The target is a SnoaL-like protein from the bacterial family Alcaligenaceae. Its binding site spans several strands, a helix and nearby loops, and mixes charged side chains with nonpolar patches.

Target sequence: MPQHLNSRHDAALRECESIALQFMAHFDARNYEEAAKLFAPDGIWHRADISIRGREDFLKHMGARPPGIFVRHVITNLLARRTDQETIRVDSYVTVYRHDFAGDPVLPATLHSPDVVGRYTDVFRQVGGNWLLQEKSVSIDFKR

Starting binder, 70 residues: SEEQEEEEAKLLEQMKALMVELRQKGASDEEKREILAEFIKEQQKKNPLLKFSKEESKELVEFVMSLFGP

Backbone model:
């Protein structure tokens, strides 16, 4: 069987797509400890202007994030493919809705046009039997 | 020192508040960086406990910018 045909029955593809969704759900909920656990210990998130390197750096950055930032990362068009036996890549679109409150958020928040529309490239590696996010990258296609 | 850390934390909170305002006004990333850098300079003139090299100030600006990323 050609190696690419075996990917139709690869449950790890669905698992990695699920992890990509879980990460953004946790991030939006400010569940940063749970979000950090989805990264490899040395996993890297390449944000537009800065890279966050490792779980400790992630928690430090997110702990400093203003409490009034209210965001929803809407993830769509997820497509996973295995790039080798221990590596899966998930591509997706992200649409970010955002409203900044002076203090704690009060829902429903004002709806604006999207803050950003872009693409995520998520690279997962299998570590100790678990699929963990080794590298997350963003490309910005539209910006408000 | 503990006093320096307190003053640096206050500066960080002021920079975050300024970023909220700049985002609401639609400032460009270049404008945000310039205004934040100028703010650090002004606060250093007022407070001798805020001791940043030029490189450290730039790093602080980029740190604050990153907190407001998607």
């Amino acid at each position: 069987m050609p190696q690419h045909l075996n990917s139709r029955h690869d449950a790890a593809l669905r698992e990695c797509e699920s992890i990509a969704l879980q990460f953004m759900a946790h991030f939006d909920a400010r569940n940063y400890e749970e979000a950090a656990k989805l990264f490899a210990p040395d996993g890297i998130w390449h944000r537009a202007d800065i890279s966050i390197r490792g779980r400790e750096d992630f928690l430090k950055h997110m702990g400093a994030r203003p409490p009034g930032i209210f965001v929803r990362h809407v993830i769509t068009n997820l497509l996973a493919r295995r790039t080798d036996q221990e590596t899966i890549r998930v591509d997706s679109y992200v649409t970010v809705y955002r409203h900044d409150f002076a203090g704690d958020p009060v829902l429903p928040a004002t709806l604006h046009s999207p803050d950003v529309v872009g693409r995520y490239t998520d690279v997962f590696r299998q570590v100790g039997g678990n699929w963990l996010l080794q590298e997350k990258s963003v490309s910005i296609d539209f910006k408000r | 020192s503990e006093e320096q850390e307190e003053e640096e934390a206050k500066l960080l909170e002021q920079m975050k508040a300024l970023m909220v305002e700049l985002r609401q006004k639609g400032a460009s990333d270049e404008e945000k960086r310039e205004i934040l850098a100028e703010f650090i300079k002004e606060q250093q003139k007022k407070n001798p406990l805020l001791k940043f090299s030029k490189e450290e100030s730039k790093e602080l600006v980029e740190f604050v910018m990153s907190l407001f990323g998607p």

All structures and binding outcomes here were computed from models of the binder and target together, and none was measured.

In the starting model, the binder's third helix and tail lay against target Ile50, His61, Ala64, Pro66, Ile69 and Val96, making backbone hydrogen bonds to target Arg47, Arg65 and Arg98. The first two helices added salt bridges. Each step made substitutions in the parent sequence, the best binder so far, and was compared with it.

The first step changed lysine 16 to leucine and serine 66 to methionine, and predicted affinity decreased. Lys16, in the first helix, had hydrogen-bonded to the backbone of target Ala64, while Ser66, in the third, had rested against target Ile50. Leucine's side chain cannot make that bond, and methionine needs more room than serine, but the variant could not be placed reliably enough to check either explanation.

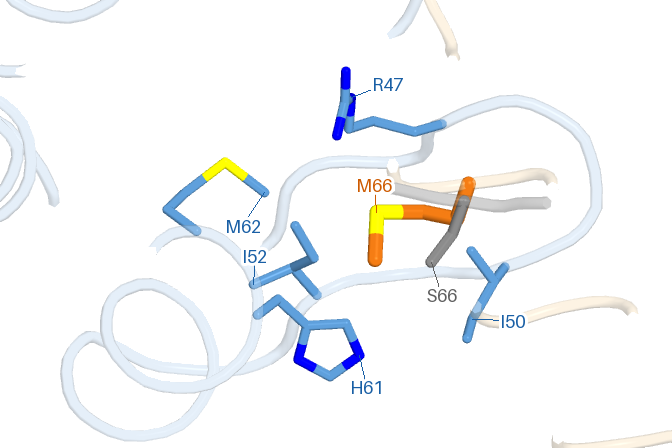
Serine 66 to methionine near target Arg47, Ile50 and His61, with the old side chain gray, the new one orange and target residues blue, as in all close-ups. Throughout, dashed lines are the polar contacts of just the one model drawn; a bond that most other predictions lack is treated as absent in the text.

Changing lysine 16 to methionine and leucine 67 to aspartate also lowered predicted affinity. Leu67, in the third helix, had packed against target His61 and Ala64. A charge may be costly in that snug spot, although the binding arrangement was again uncertain.

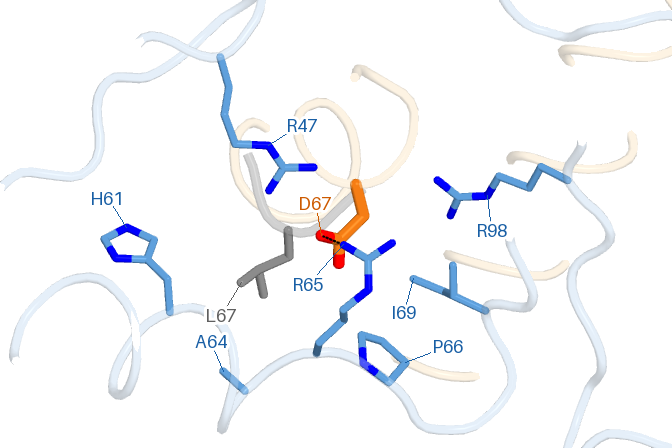
Leucine 67 to aspartate near target His61, Ala64 and Arg65.

With lysine 16 to alanine and glutamate 62 to lysine, predicted affinity was essentially unchanged. Glu62, in the third helix, had sat near the similarly charged target Asp49. Relieving that repulsion might have offset the loss of Lys16, but no dependable model emerged, and the parent sequence stayed.

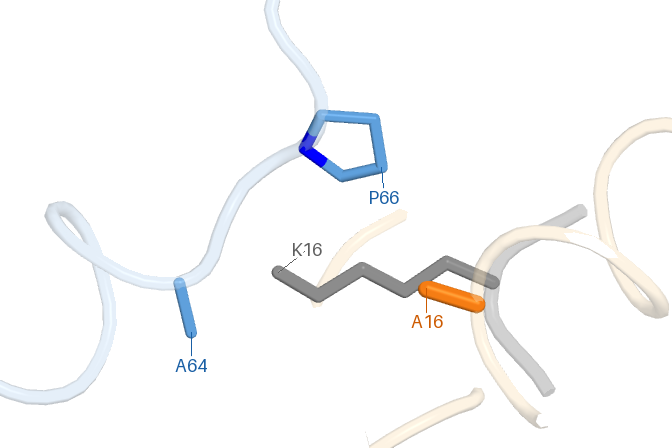
Lysine 16 to alanine beside target Ala64 and Pro66.

Next came phenylalanine 63 to asparagine and phenylalanine 68 to isoleucine, for which predicted affinity was lower. Both rings belonged to the third helix, with Phe63 covering target His61 and Ala64, and Phe68 covering target Pro66 and Ile69. The smaller replacements may have buried less surface, though their contacts could not be established.

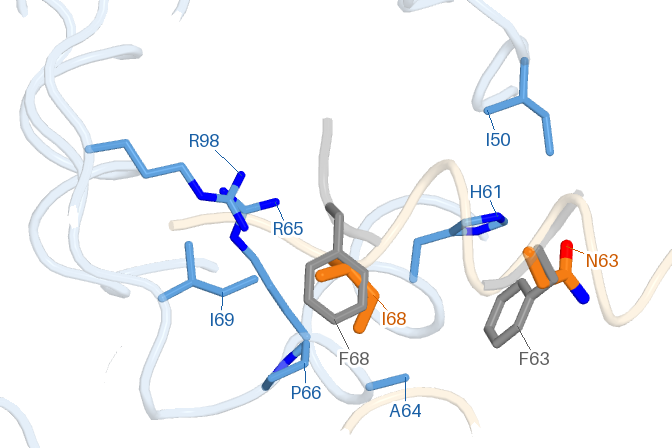
Phenylalanine 63 to asparagine and phenylalanine 68 to isoleucine, overlaid on the parent's pose near target His61, Ala64, Pro66 and Ile69.

Glutamate 62 to alanine, together with glycine 69 to alanine, increased predicted affinity greatly. Ala62 packed against target Asp49 where glutamate had presented a like charge, and binder Met65 joined it. In the tail, Ala69 kept glycine's backbone hydrogen bonds to target Arg47 and Arg65. Less repulsion and a stiffer tail could both have contributed. This variant became the parent sequence.

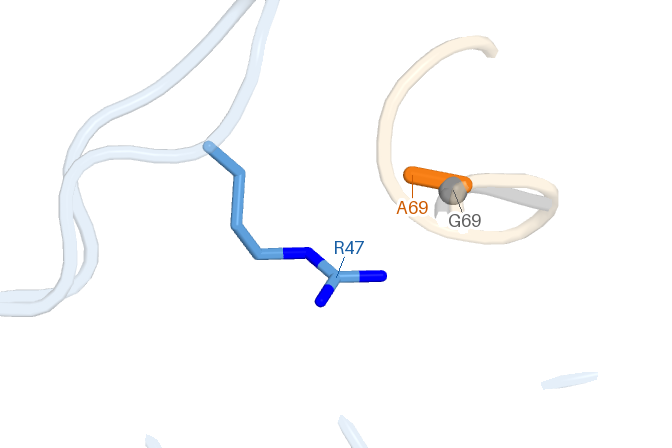
Glycine 69 to alanine beside target Arg47.

When arginine 33 went to glutamine and alanine 69 to asparagine, predicted affinity fell. Arg33, in the second helix, had formed a salt bridge with target Asp49, whereas glutamine made no lasting contact. Asn69 hydrogen-bonded to that aspartate, but binder Ala62 and Met65 no longer packed on it. The new bond apparently did not cover the losses.

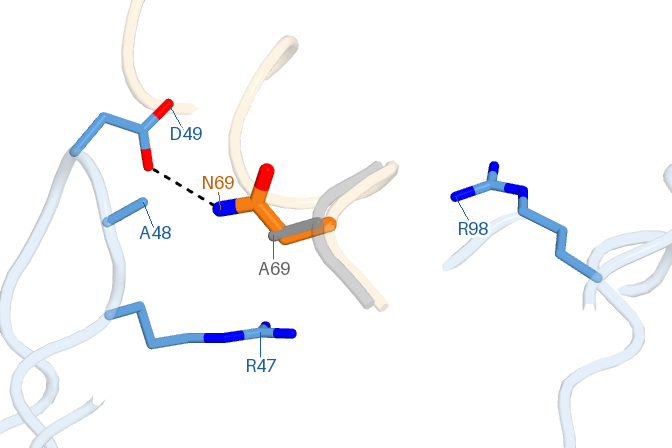
Alanine 69 to asparagine near target Arg47 and Asp49.

Substituting serine 66 to glycine and phenylalanine 68 to proline cut predicted affinity sharply. Glycine tends to loosen a helix, while proline restricts the backbone and lacks its amide hydrogen. Either could have disturbed the backbone bonds these positions made to target Arg47 and Arg98, but the model was too uncertain to tell.

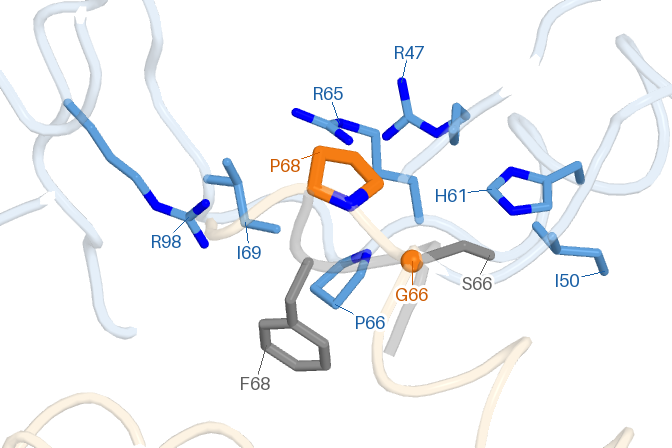
Serine 66 to glycine and phenylalanine 68 to proline, overlaid on the parent's pose near target Arg47, Ile50 and Arg98.

The following step changed phenylalanine 63 to arginine and proline 70 to tyrosine, and predicted affinity rose. Arg63 traded the ring's contacts with target His61 and Ala64 for packing on Ile50 and a salt bridge to Asp57, using both its hydrocarbon stem and its charged tip. At the binder's end, Tyr70 kept proline's contacts with target Val96 and Val116 and also reached Ile140. Both substitutions were carried forward.

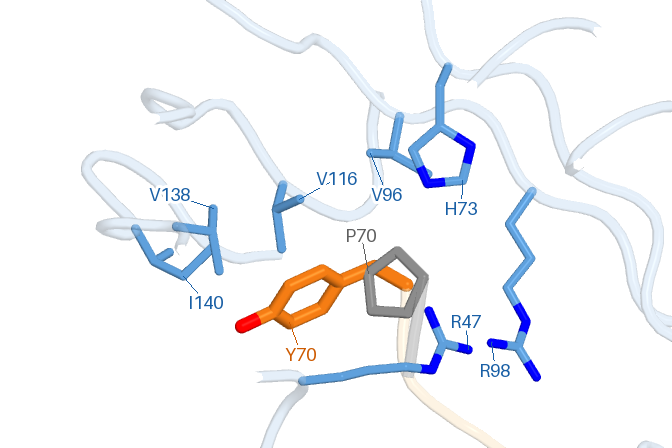
Proline 70 to tyrosine among target Val96, Val116 and Ile140.

Leucine 67 to phenylalanine and phenylalanine 68 to tyrosine gave higher predicted affinity. Phe67 retained leucine's packing on target His61, Ala64 and Arg65, extended it to Pro66, and made a backbone hydrogen bond to Arg65. Tyr68 shifted from target Pro66 toward Arg98 while staying on Ile69. Binder Tyr70 also gained hydrogen bonds to target Asp115 and Tyr120. The larger side chains seem to have filled the site better, and both entered the parent sequence.

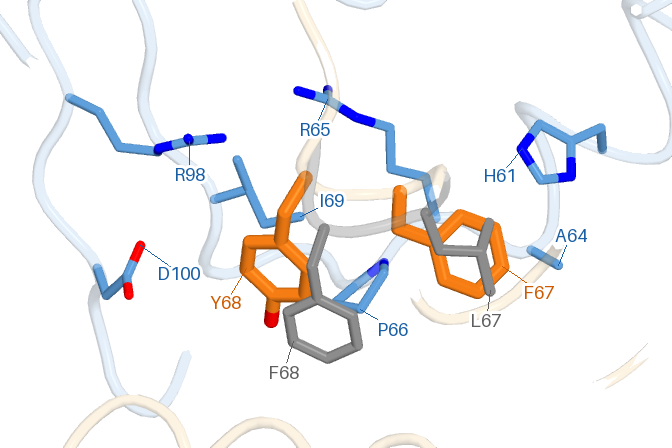
Leucine 67 to phenylalanine and phenylalanine 68 to tyrosine near target His61, Pro66, Ile69 and Arg98.

For lysine 16 to leucine with glutamate 59 to aspartate, predicted affinity decreased. Leu16 still touched target Pro66 but lost the hydrogen bond to Ala64, and binder Ser66 lost one to target Arg47. Either acid at position 59, in the third helix, only grazed target Ile50, so the missing bonds are the likelier explanation.

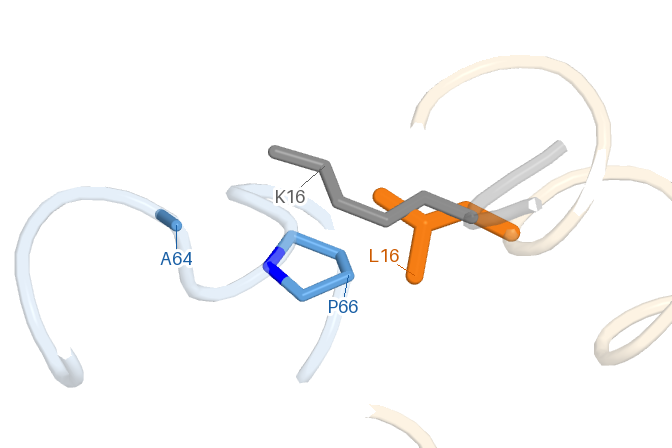
Lysine 16 to leucine beside target Ala64 and Pro66.

Aspartate 29 to asparagine plus arginine 63 to methionine brought a large drop in predicted affinity. Asp29, in the second helix, had paired with target Lys143, and Arg63 with target Asp57. The neutral replacements offered only packing, Asn29 on target Asp49 and Met63 on target His61 and Ala64. Binder Lys32 also ended up near target Lys143, probably adding repulsion to the cost of the broken salt bridges.

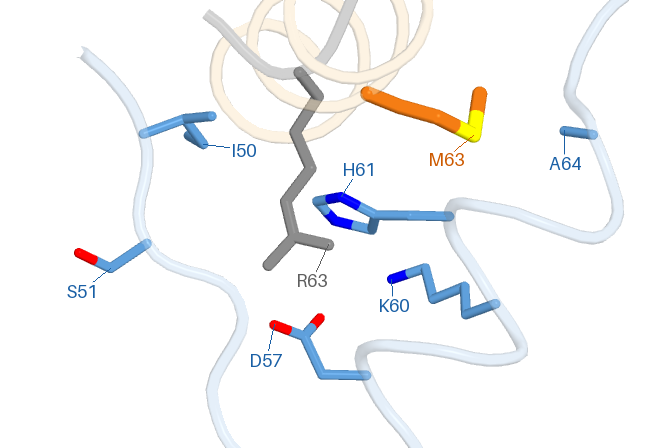
Arginine 63 to methionine near target Ile50, Asp57, His61 and Ala64.

Returning arginine 63 to phenylalanine while changing serine 66 to alanine reduced predicted affinity. The ring settled back on target His61 and Ala64 and made a backbone bond to His61, but the Asp57 salt bridge was gone. Ala66 preserved the backbone bond to target Arg47 and the packing on Ile50, yet had no hydroxyl for serine's side-chain bond to Arg47.

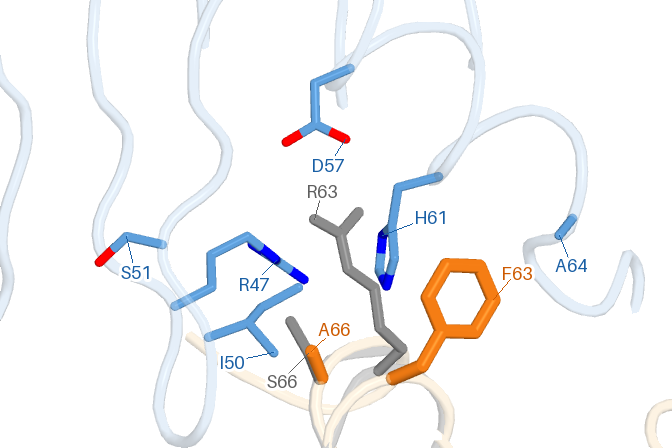
Arginine 63 to phenylalanine and serine 66 to alanine near target Arg47, Ile50, Asp57 and His61.

With arginine 23 to tyrosine and arginine 33 to tyrosine, predicted affinity was much lower. Tyr23, in the first helix, packed along target Arg98, His99 and Asp100 and hydrogen-bonded to Arg144, while Tyr33 hydrogen-bonded to target Asp49. These contacts replaced salt bridges to Asp100 and Asp49, suggesting that charge mattered more here than added surface.

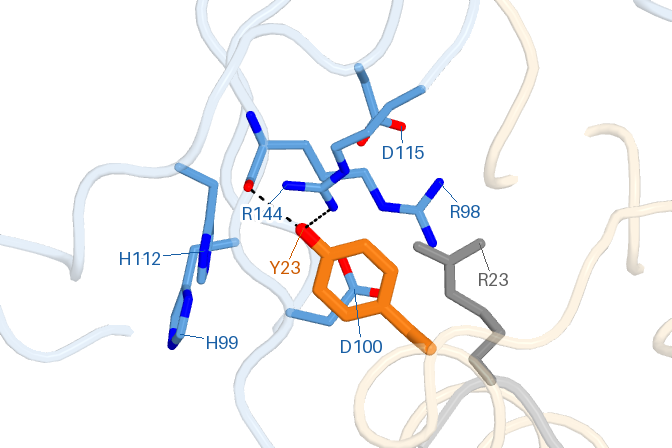
Arginine 23 to tyrosine near target Arg98, His99, Asp100 and Arg144.

Another step took arginine 23 to leucine and arginine 63 to glutamine, and predicted affinity decreased steeply. Both new side chains merely brushed the target, without the salt bridges to its Asp100 and Asp57. Binder Tyr68 also lost its backbone bond to target Arg98. Arg23 had sat near that positively charged residue, but any relief from removing the repulsion was evidently outweighed.

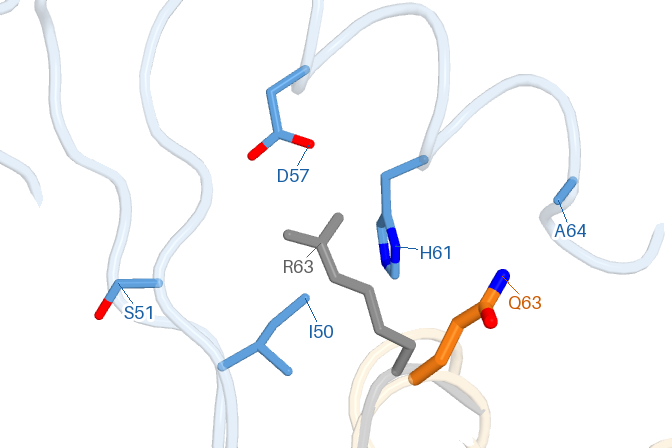
Arginine 63 to glutamine near target Ile50, Asp57 and His61.

Phenylalanine 67 to leucine and tyrosine 70 to arginine left predicted affinity far lower. Arg70 formed a salt bridge with target Asp115, but gave up packing on Val96 and Ile140 and approached the positive Lys143. Leu67 lost target His61 and Arg65. The whole binder shifted, breaking the contacts of its Lys16 and Asp29, which suggests that the rings had helped to seat it.

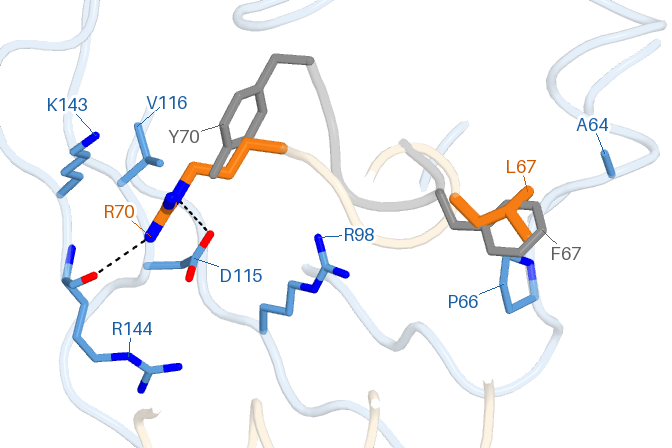
Tyrosine 70 to arginine and phenylalanine 67 to leucine near target Ala64, Pro66, Asp115 and Lys143, with the old binder overlaid on the new pose.

After glutamate 59 to tyrosine and tyrosine 68 to phenylalanine, predicted affinity declined. Position 59 still hardly met the target. Phe68 kept the backbone bond to target Arg98, but its ring packed on Pro66 in place of that arginine. Binder Arg63 also lost its packing and its salt bridge to target Asp57, an indirect change that the local contacts do not explain.

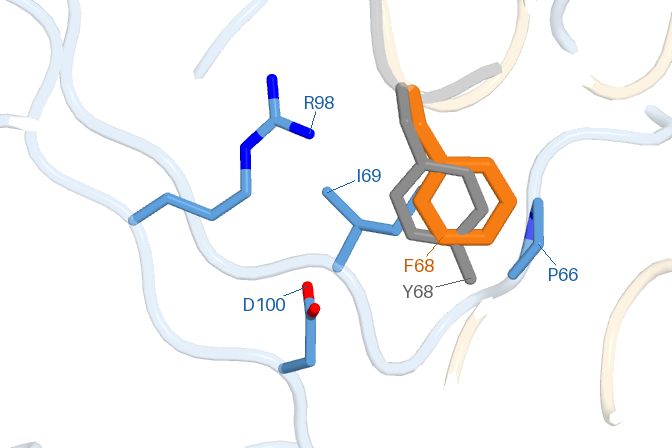
Tyrosine 68 to phenylalanine near target Pro66, Ile69 and Arg98.

Arginine 63 to isoleucine, paired with serine 66 to alanine, lowered predicted affinity. The short, branched isoleucine made only glancing contact with target Ile50 and His61 and could not pair with Asp57. Ala66 again lacked the side-chain bond to target Arg47, so the cost cannot be assigned to one position.

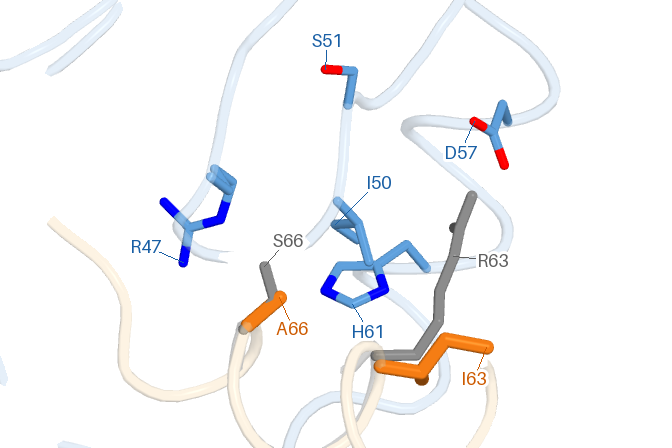
Serine 66 to alanine and arginine 63 to isoleucine near target Arg47, Ile50, Asp57 and His61.

Changing arginine 63 to leucine and tyrosine 68 to asparagine decreased predicted affinity substantially. Leu63 kept only the contact with target His61. Asn68 hydrogen-bonded to target Arg98 but no longer packed on it or on Ile69, and binder Phe67 lost its backbone bond to target Arg65. A small polar group seems a poor stand-in for the ring.

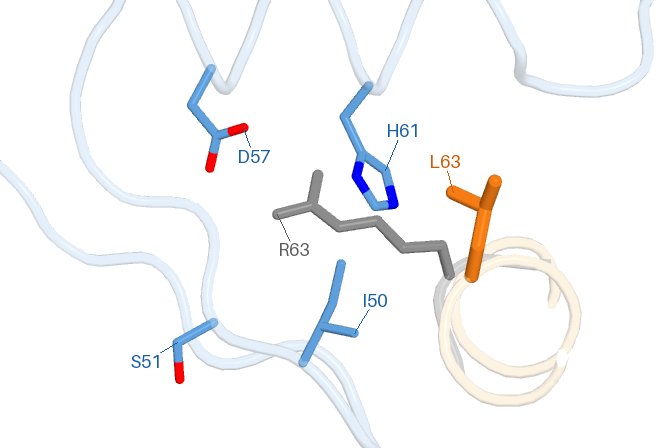
Arginine 63 to leucine near target Ile50, Asp57 and His61.

Reverting phenylalanine 67 to leucine and tyrosine 70 to proline gave lower predicted affinity. Leu67 lost the packing on target Pro66 and the backbone bond to Arg65. Pro70 touched target Val96 and made backbone bonds to Arg65 and His73, but lacked tyrosine's reach to Val116 and Ile140 and its hydrogen bonds to Arg98, Asp115 and Tyr120.

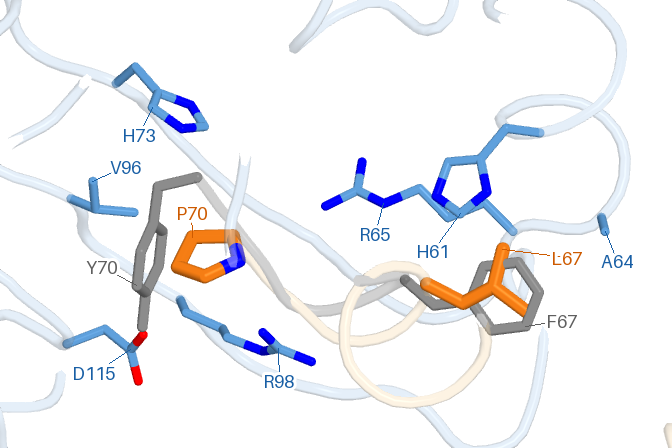
Tyrosine 70 to proline and phenylalanine 67 to leucine near target His61, Arg65, Val96 and Asp115, with the old binder overlaid on the new pose.

The best design was therefore the one from the ninth step, carrying Ala62, Arg63, Phe67, Tyr68, Ala69 and Tyr70. Its predicted affinity was much higher than the starting binder's, and its interface was modelled with confidence.

Final sequence: SEEQEEEEAKLLEQMKALMVELRQKGASDEEKREILAEFIKEQQKKNPLLKFSKEESKELVARVMSFYAY

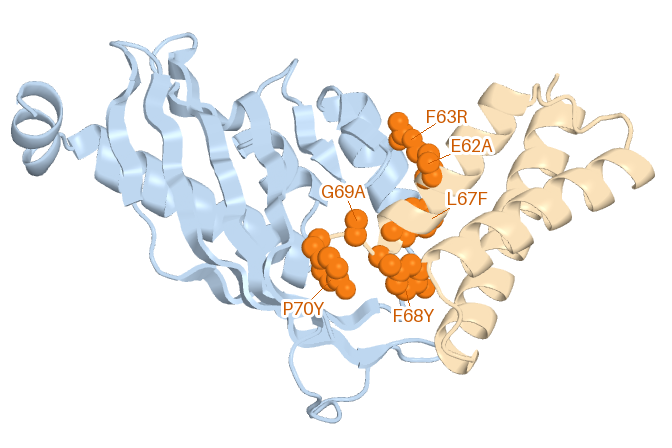
The final complex, with the target pale blue, the binder pale orange and side chains that differ from the start as orange spheres.

Because substitutions came in pairs, the preferences at single positions remain inferences. The predictions favor an interface built around the end of the third helix and the tail, with aromatic side chains at binder positions 67, 68 and 70. Phenylalanine at 67 covers the target from His61 to Pro66, tyrosine at 68 lies against target Ile69 and Arg98, and tyrosine at 70 combines packing on target Val96, Val116 and Ile140 with hydrogen bonding. Small residues fit between them, with serine at 66 and alanine at 69 holding target Arg47.

Around this core, the predictions favor complementary charges: binder Arg23 with target Asp100, Arg33 with Asp49, Arg63 with Asp57, and Asp29 with Lys143. Lysine at 16 supplies a hydrogen bond to the target backbone, and alanine at 62 sits comfortably against target Asp49. They argue against an acid at 62, neutral replacements for the salt-bridging residues, smaller or charged substitutes for the rings, and glycine or proline at the end of the third helix.